Researcher: The target is a DUF7793 domain-containing protein from Cryomorpha ignava, possibly just one domain of it.

Target sequence: MKLRSIFDRMKKQRLTDTNFEFHLDDRGFYYLRLKEGEEFNMKDIKNINLFILENRDSFQKPFLIEFGYGSTISDGVQEHLTNSANRFSTADAILISTYAHQLIAKFYIRHYKPTKPTKIFESIFEALEWIEKQG

The starting design is a 68-residue minibinder: MSEEQRKELERLERKAVALDKESLKFAGDVIKAKRNGDSEERIQFYKDEYRRAADKLDATEARIKEIR

Co-folded model of the target and the binder:
Amino acid sequence: MKLRSIFDRMKKQRLTDTNFEFHLDDRGFYYLRLKEGEEFNMKDIKNINLFILENRDSFQKPFLIEFGYGSTISDGVQEHLTNSANRFSTADAILISTYAHQLIAKFYIRHYKPTKPTKIFESIFEALEWIEKQG
Amino acid sequence: MSEEQRKELERLERKAVALDKESLKFAGDVIKAKRNGDSEERIQFYKDEYRRAADKLDATEARIKEIR
């Protein structure tokens, strides 16, 4: 492996766009943060999955998913959540600070009954503690 | 929206669900191939198939948005 390829790989440890940020945290979980007031779309899921597939160690890890204030998900993402599980996720910690987002997320969890550990948090510290217990 | 547009929308929505499932199948194939120690060539084949299905889904979602 050329030295430049190593630096390029290090530079691509974080995927950033206008509406989200995504990286593999050194503690061994994926951190997806939806930015304030922005919409998350199916193309973003594609780009995140392609970013994960460039990882040469292990693909499957817990997810910390943070909803920024006023962030939304498209109809396509909602449909995706009803039809399939994220193949790269072993557990989902959903970090939500607004009451409206919490109600929506609890409603979805109750109706779609995720097949993997899934929990909603208001505190990043509680979410991280829970993620560590999921392995 | 015309009846013809409504029928096309329903067809595209079914296509999007199928493409989503197909892309996720290939993502699973990558995971299994890596775990099984398959060749990098085979792993890359599944990555390429994932990208192809996901790109088709992108195009399908764009067409759905145009009709809605």

Where does it sit?

Modeller: Its two helices lie across target helices and loops, where hydrophobic Met42, Leu50, Leu53, Phe59 and Phe88 mix with polar residues such as Lys43, Lys46, Asn49, His80 and Arg87. All structures here are computed, and so are the binding outcomes drawn from them; nothing is measured.

Researcher: Each trial starts from the best design so far. What does changing the binder's Ala54 to Thr do to binding?

Modeller: It is predicted to weaken binding greatly. Ala54, in helix 2, rests against the target's Lys46, and the variant cannot be placed reliably. A branched side chain may not fit there.

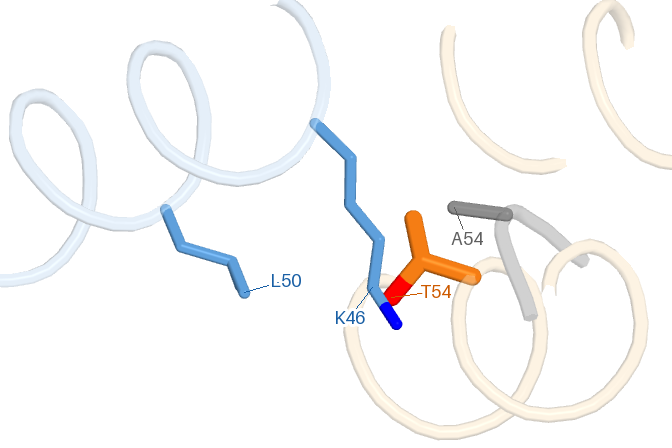
Ala54 to Thr, with the old side chain gray, the new one orange, and target Lys46 and Leu50 blue. The close-ups each come from a single predicted structure, whose polar contacts are dashed; the discussion ignores those that don't recur across predictions.

Researcher: Would the binder bind better or worse after Glu40 to Pro and Leu57 to Gln?

Modeller: Neither; predicted binding is similar. Both lie in helix 2, and position 40 has no stable contact either way. Leu57 grazes target Met42, whereas Gln57 hydrogen-bonds to target Lys46. Binder Asp20 and Ser23 also gain bonds to that lysine, but Asp55 loses its salt bridge to it, and some packing on target Glu79 and His80 goes. Gains and losses may cancel.

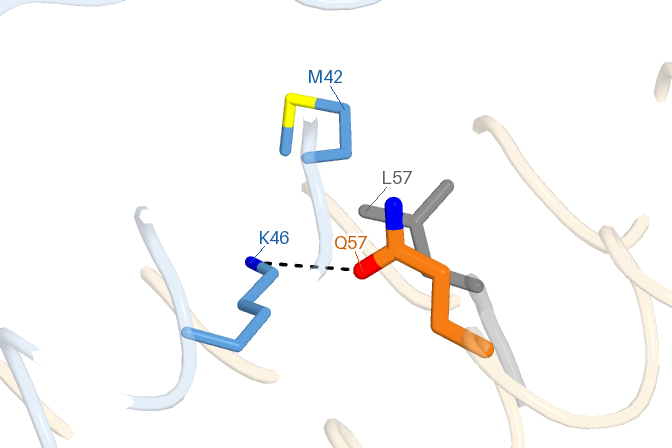
Leu57 to Gln, with target Met42 and Lys46.

Researcher: Might Lys47 to Arg with Tyr50 to Ala be expected to bind more poorly?

Modeller: Yes, far poorer binding is expected. Both original helix 2 residues lie against target Leu53, with Lys47 hydrogen-bonding to its backbone, and Tyr50 also engages target Asn49 and Leu50. The variant has no dependable pose. Losing the ring is a plausible cause, but this trial cannot separate the substitutions.

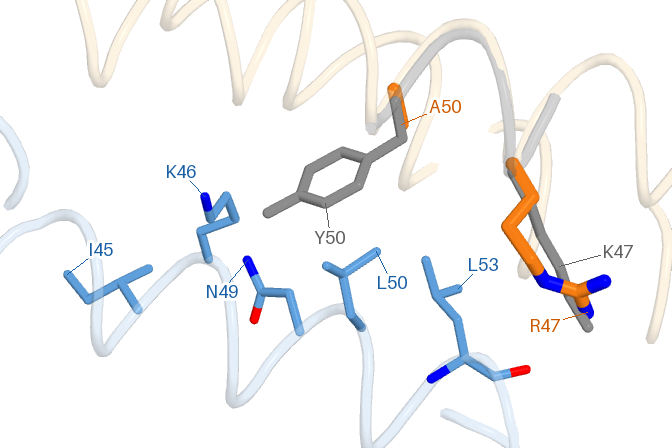
Lys47 to Arg and Tyr50 to Ala, overlaid on the earlier pose, with target Asn49, Leu50 and Leu53.

Researcher: What does Glu40 to Pro do alone?

Modeller: Nothing notable; modelled binding holds steady. Neither residue contacts the target consistently here, which probably explains the tolerance.

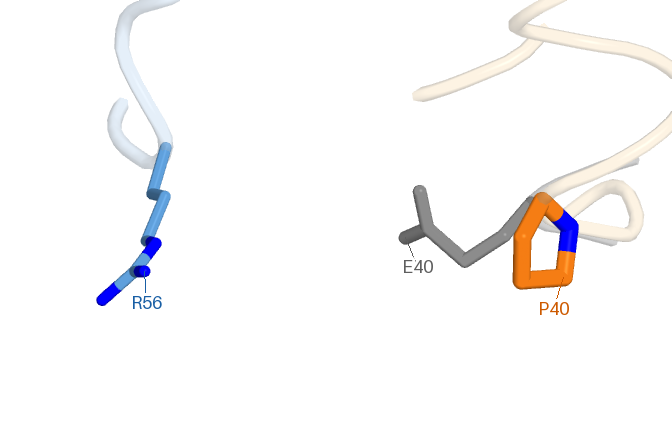
Glu40 to Pro, with target Arg56.

Researcher: Would binding be better or worse after Asp55 to Tyr?

Modeller: Much worse, by prediction. Asp55, in helix 2, forms a salt bridge with target Lys46, and with tyrosine the placement becomes uncertain. Lost charge, added bulk or both could be responsible.

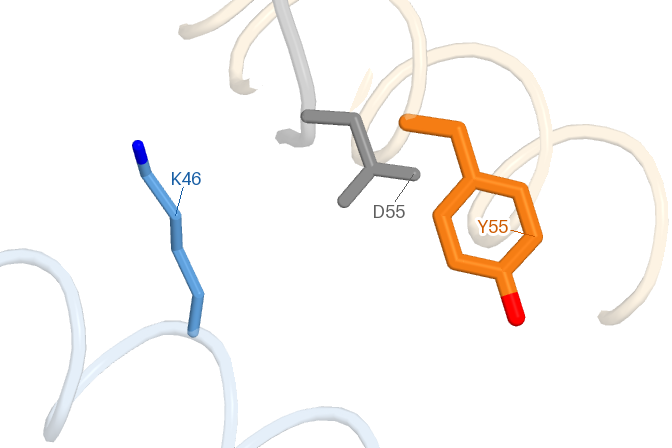
Asp55 to Tyr, with target Lys46.

Researcher: Might the Ala62 to Asp variant bind more poorly?

Modeller: No; it is predicted to bind better, and becomes the best design so far. Neither residue at this helix 2 position makes a lasting contact in this trial, so the contacts don't explain the gain. Extra negative charge may suit the target's lysines.

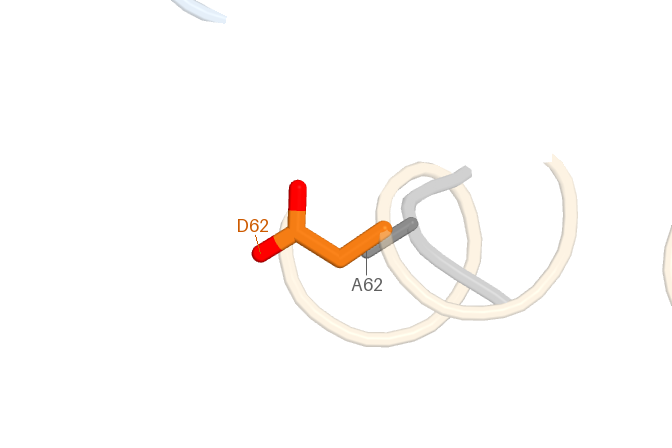
Ala62 to Asp, with no target residue near enough to draw.

Researcher: With Asp62 carried forward, what does Tyr50 to His do?

Modeller: It sharply weakens predicted binding. Tyrosine hydrogen-bonds to target Asn49 and covers Leu50 and Leu53. With histidine the binder shifts, position 50 meets target Ile124 and Phe125 instead, and helix 1 loses packing on target Glu79, His80 and Arg87. The smaller, more polar ring seems a poor match for the leucines.

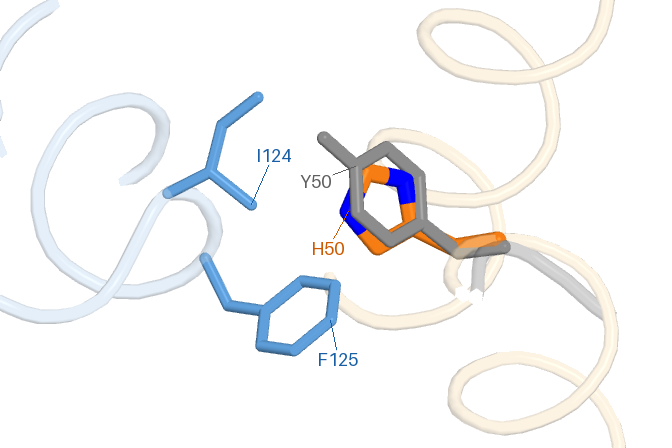
Tyr50 to His, with the old binder overlaid on the new pose beside target Ile124 and Phe125.

Researcher: Would the binder fare better or worse after Arg68 to His?

Modeller: Worse, the prediction says. Arg68, in the terminal loop, forms a salt bridge with target Asp75. Histidine, shorter and mostly uncharged, holds no contact, and a new hydrogen bond from binder Asp20 to target Ser84 apparently doesn't compensate.

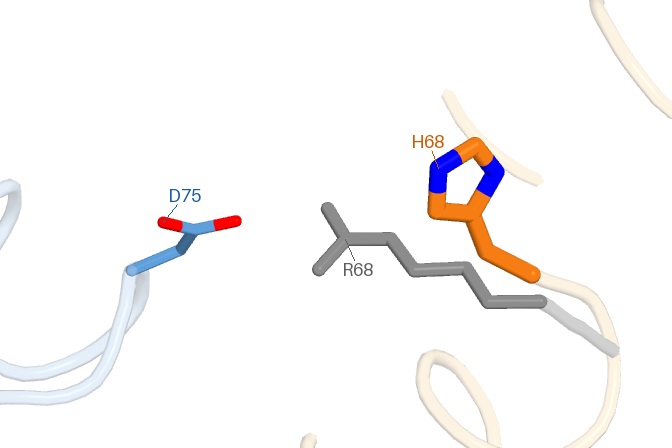
Arg68 to His, with target Asp75.

Researcher: Might Glu61 to Asp give poorer binding?

Modeller: No; binding is expected to be similar. Glu61, in helix 2, leans on target Met42, which the shorter aspartate hardly reaches. That contact seems to matter little.

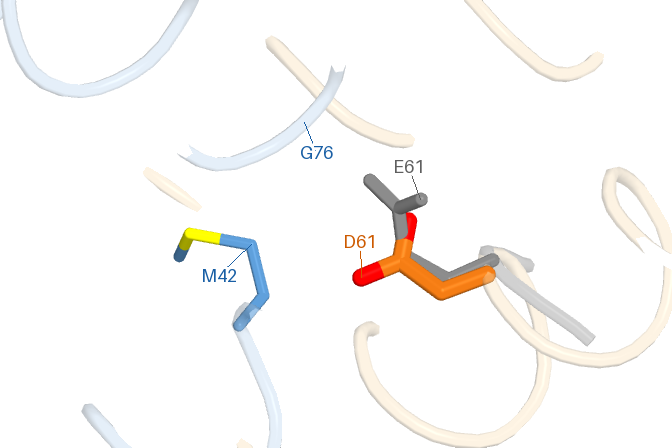
Glu61 to Asp, with target Met42 and Gly76.

Researcher: What does Lys34 to His do to binding?

Modeller: It greatly strengthens predicted binding, and is kept. Both side chains at this helix 1 position rest on target Phe59. The lysine's hydrogen bond to the target's Arg56 backbone is absent in this trial, as is binder Ala27's contact with target Arg87. A ring may suit Phe59 better, but the contacts don't account for so large a gain.

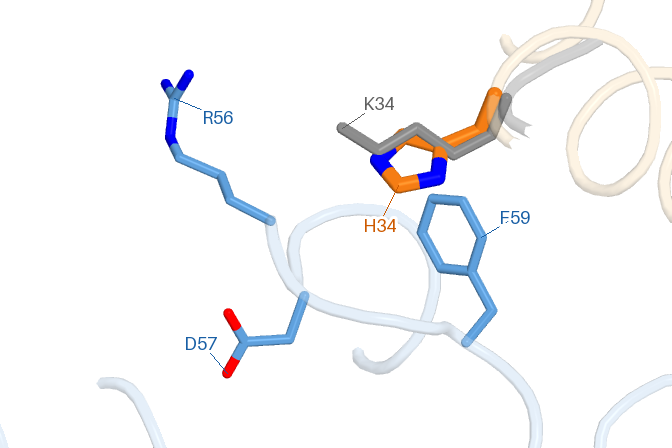
Lys34 to His, with target Arg56, Asp57 and Phe59.

Researcher: Would binding be better or worse after Val30 to Phe and Ala54 to Glu?

Modeller: Far worse, as modelled. Val30, in helix 1, fits against target Leu53 and Phe59, and Ala54 against Lys46; the variant finds no convincing pose. Both substitutions add bulk. Crowding at 54 would agree with the threonine result, but either could be at fault.

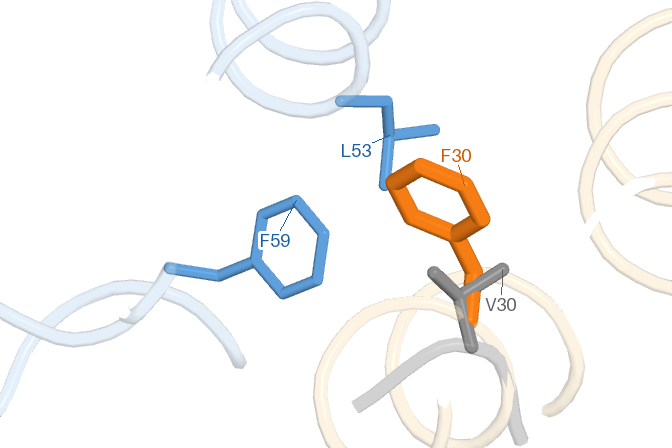
Val30 to Phe, overlaid on the earlier pose, with target Leu53 and Phe59.

Researcher: Might the Asp58 to Ser variant bind more poorly?

Modeller: Yes, poorer binding is expected. Asp58, in helix 2, lies against target Lys43 and Lys46 and forms a salt bridge with the latter. Neutral serine only brushes them, suggesting the charge matters.

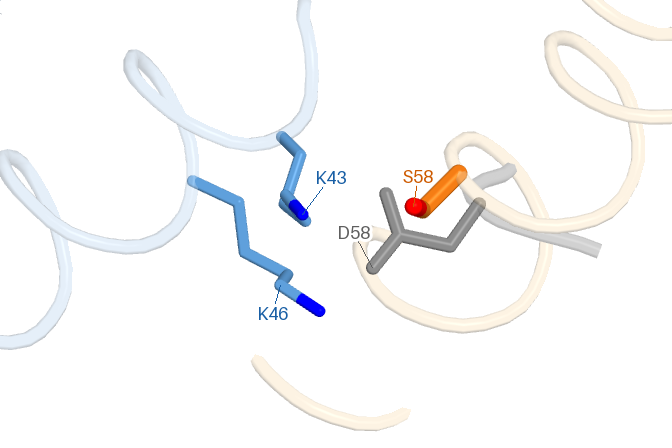
Asp58 to Ser, with target Lys43 and Lys46.

Researcher: What does Tyr50 to Ile do?

Modeller: It weakens computed binding severely. Tyrosine's contacts with target Asn49, Leu50 and Leu53 give way to an unreliable pose. Taken with histidine, this suggests the position needs both a broad packing surface and a hydroxyl that reaches Asn49.

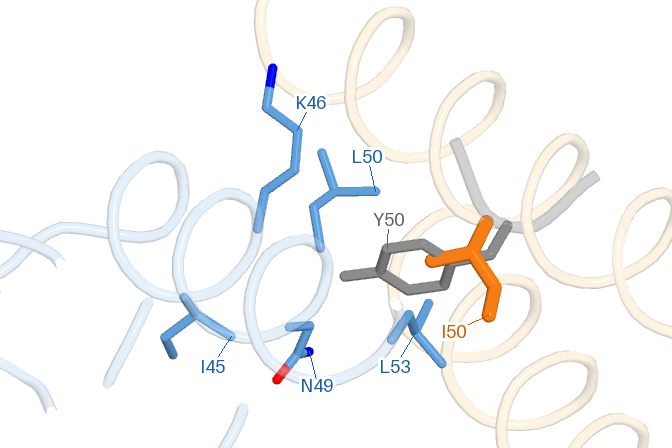
Tyr50 to Ile, overlaid on the earlier pose, with target Asn49, Leu50 and Leu53.

Researcher: Would the binder bind better or worse after Ala27 to Ile and Leu57 to Tyr?

Modeller: Better, by prediction, and both are carried forward. In helix 1, Ala27 touches target Phe88, while isoleucine also reaches Asn49 and Arg87. Tyr57 settles against target Met42, which leucine only skims, and binder Lys21 gains contact with target Asn83. Both larger side chains may fill spare room, but neither can be credited alone.

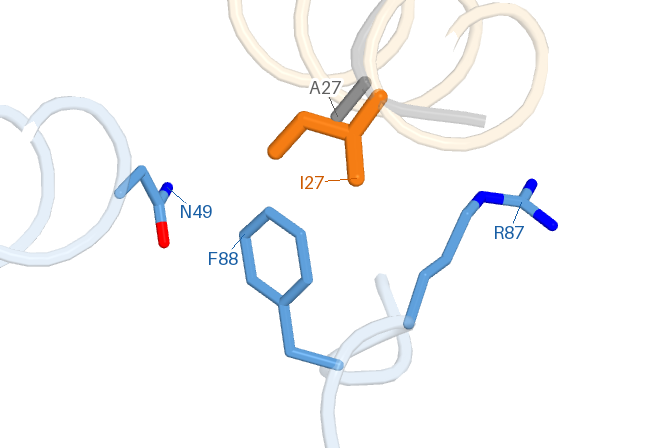
Ala27 to Ile, with target Asn49, Arg87 and Phe88.

Researcher: Might Ile27 to Thr with Asp62 to Glu bind more poorly?

Modeller: No; similar binding is predicted. Threonine retains target Phe88 but gives up Asn49 and Arg87, so those extra contacts may be dispensable. In the best design so far, Asp62 now forms a salt bridge with target Lys43, and glutamate preserves it.

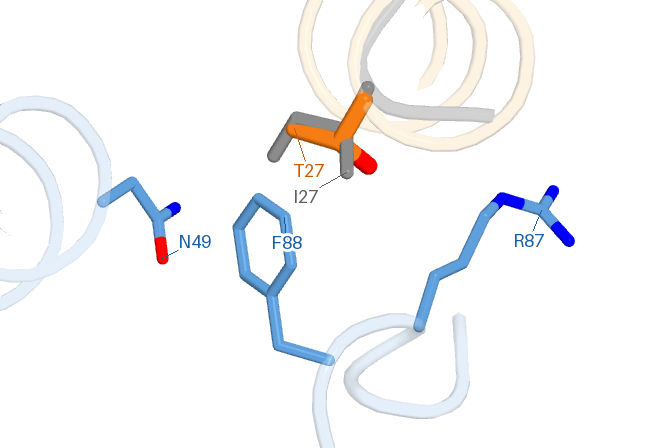
Ile27 to Thr, with target Asn49, Arg87 and Phe88.

Researcher: What does Leu24 to Tyr do to binding?

Modeller: Nothing notable in the prediction. Leu24, in helix 1, sits against target Ser84 and Arg87. Tyrosine meets target His80, Ser84 and Ala85, hydrogen-bonds to Asn49 and keeps the backbone hydrogen bond to Arg87. Binder Asp58 also gains a salt bridge with target Lys43. Added contacts need not improve a design.

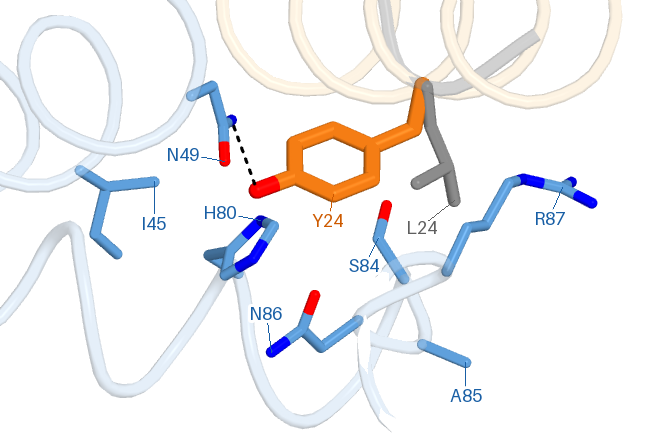
Leu24 to Tyr, with target Asn49, His80, Ser84, Ala85 and Arg87.

Researcher: Would binding be better or worse after Lys25 to Phe?

Modeller: Neither; it is expected to be similar. Lys25, in helix 1, has no regular partner, and phenylalanine only grazes target Arg87, while binder His34 picks up target Asp57. Position 25 seems peripheral.

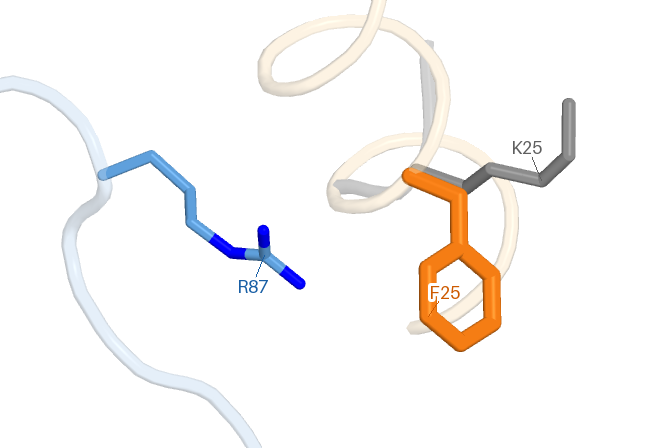
Lys25 to Phe, with target Arg87.

Researcher: Might the Asp62 to Gln variant bind more poorly?

Modeller: No; predicted binding is about the same. Glutamine loses the salt bridge with target Lys43 and makes no stable contact, which casts doubt on charge as the reason aspartate improves on alanine.

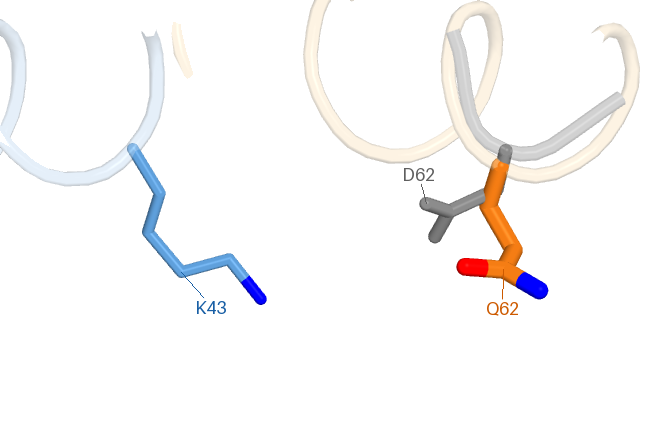
Asp62 to Gln, with target Lys43.

Researcher: Which design is best overall?

Modeller: The one carrying Ala27 to Ile, Lys34 to His, Leu57 to Tyr and Ala62 to Asp. It is predicted to bind far better than the start. Its confidently modelled interface does show His34 hydrogen-bonding to the target's Arg56 backbone.

Its sequence is: MSEEQRKELERLERKAVALDKESLKFIGDVIKAHRNGDSEERIQFYKDEYRRAADKYDATEDRIKEIR

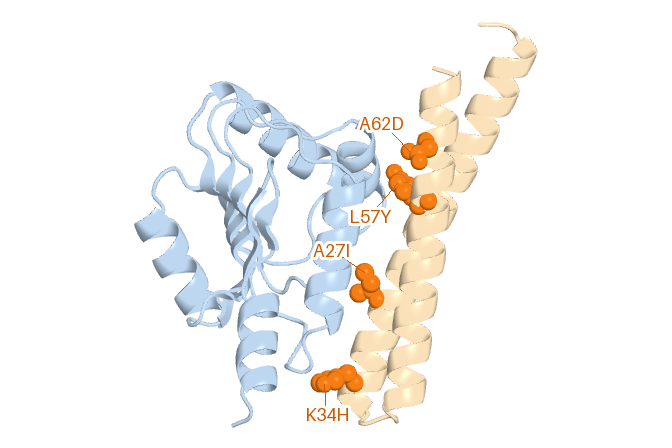
The final complex, with the target pale blue, the binder pale orange and the changed side chains as orange spheres.

Researcher: What does this target want from a binder?

Modeller: The predictions favor close packing over the target's hydrophobic patch: binder Tyr50 on Leu50 and Leu53 with a hydrogen bond to Asn49, Val30 and Ile31 across Leu53, Phe59 and Phe88, and histidine rather than lysine at 34, against Phe59. Binder Ile27 and Tyr57 are favored as a pair. Around target Lys46, they favor aspartates at binder positions 55 and 58 and a small alanine at 54. Arginine is preferred to histidine at 68, although its salt bridge is absent from the final model.

Binder positions 24, 25, 40 and 61 tolerate the substitutions tried, and 62 accepts glutamate or glutamine in place of aspartate. The predictions argue against replacing Tyr50, enlarging Ala54 or removing the acids that face target Lys46.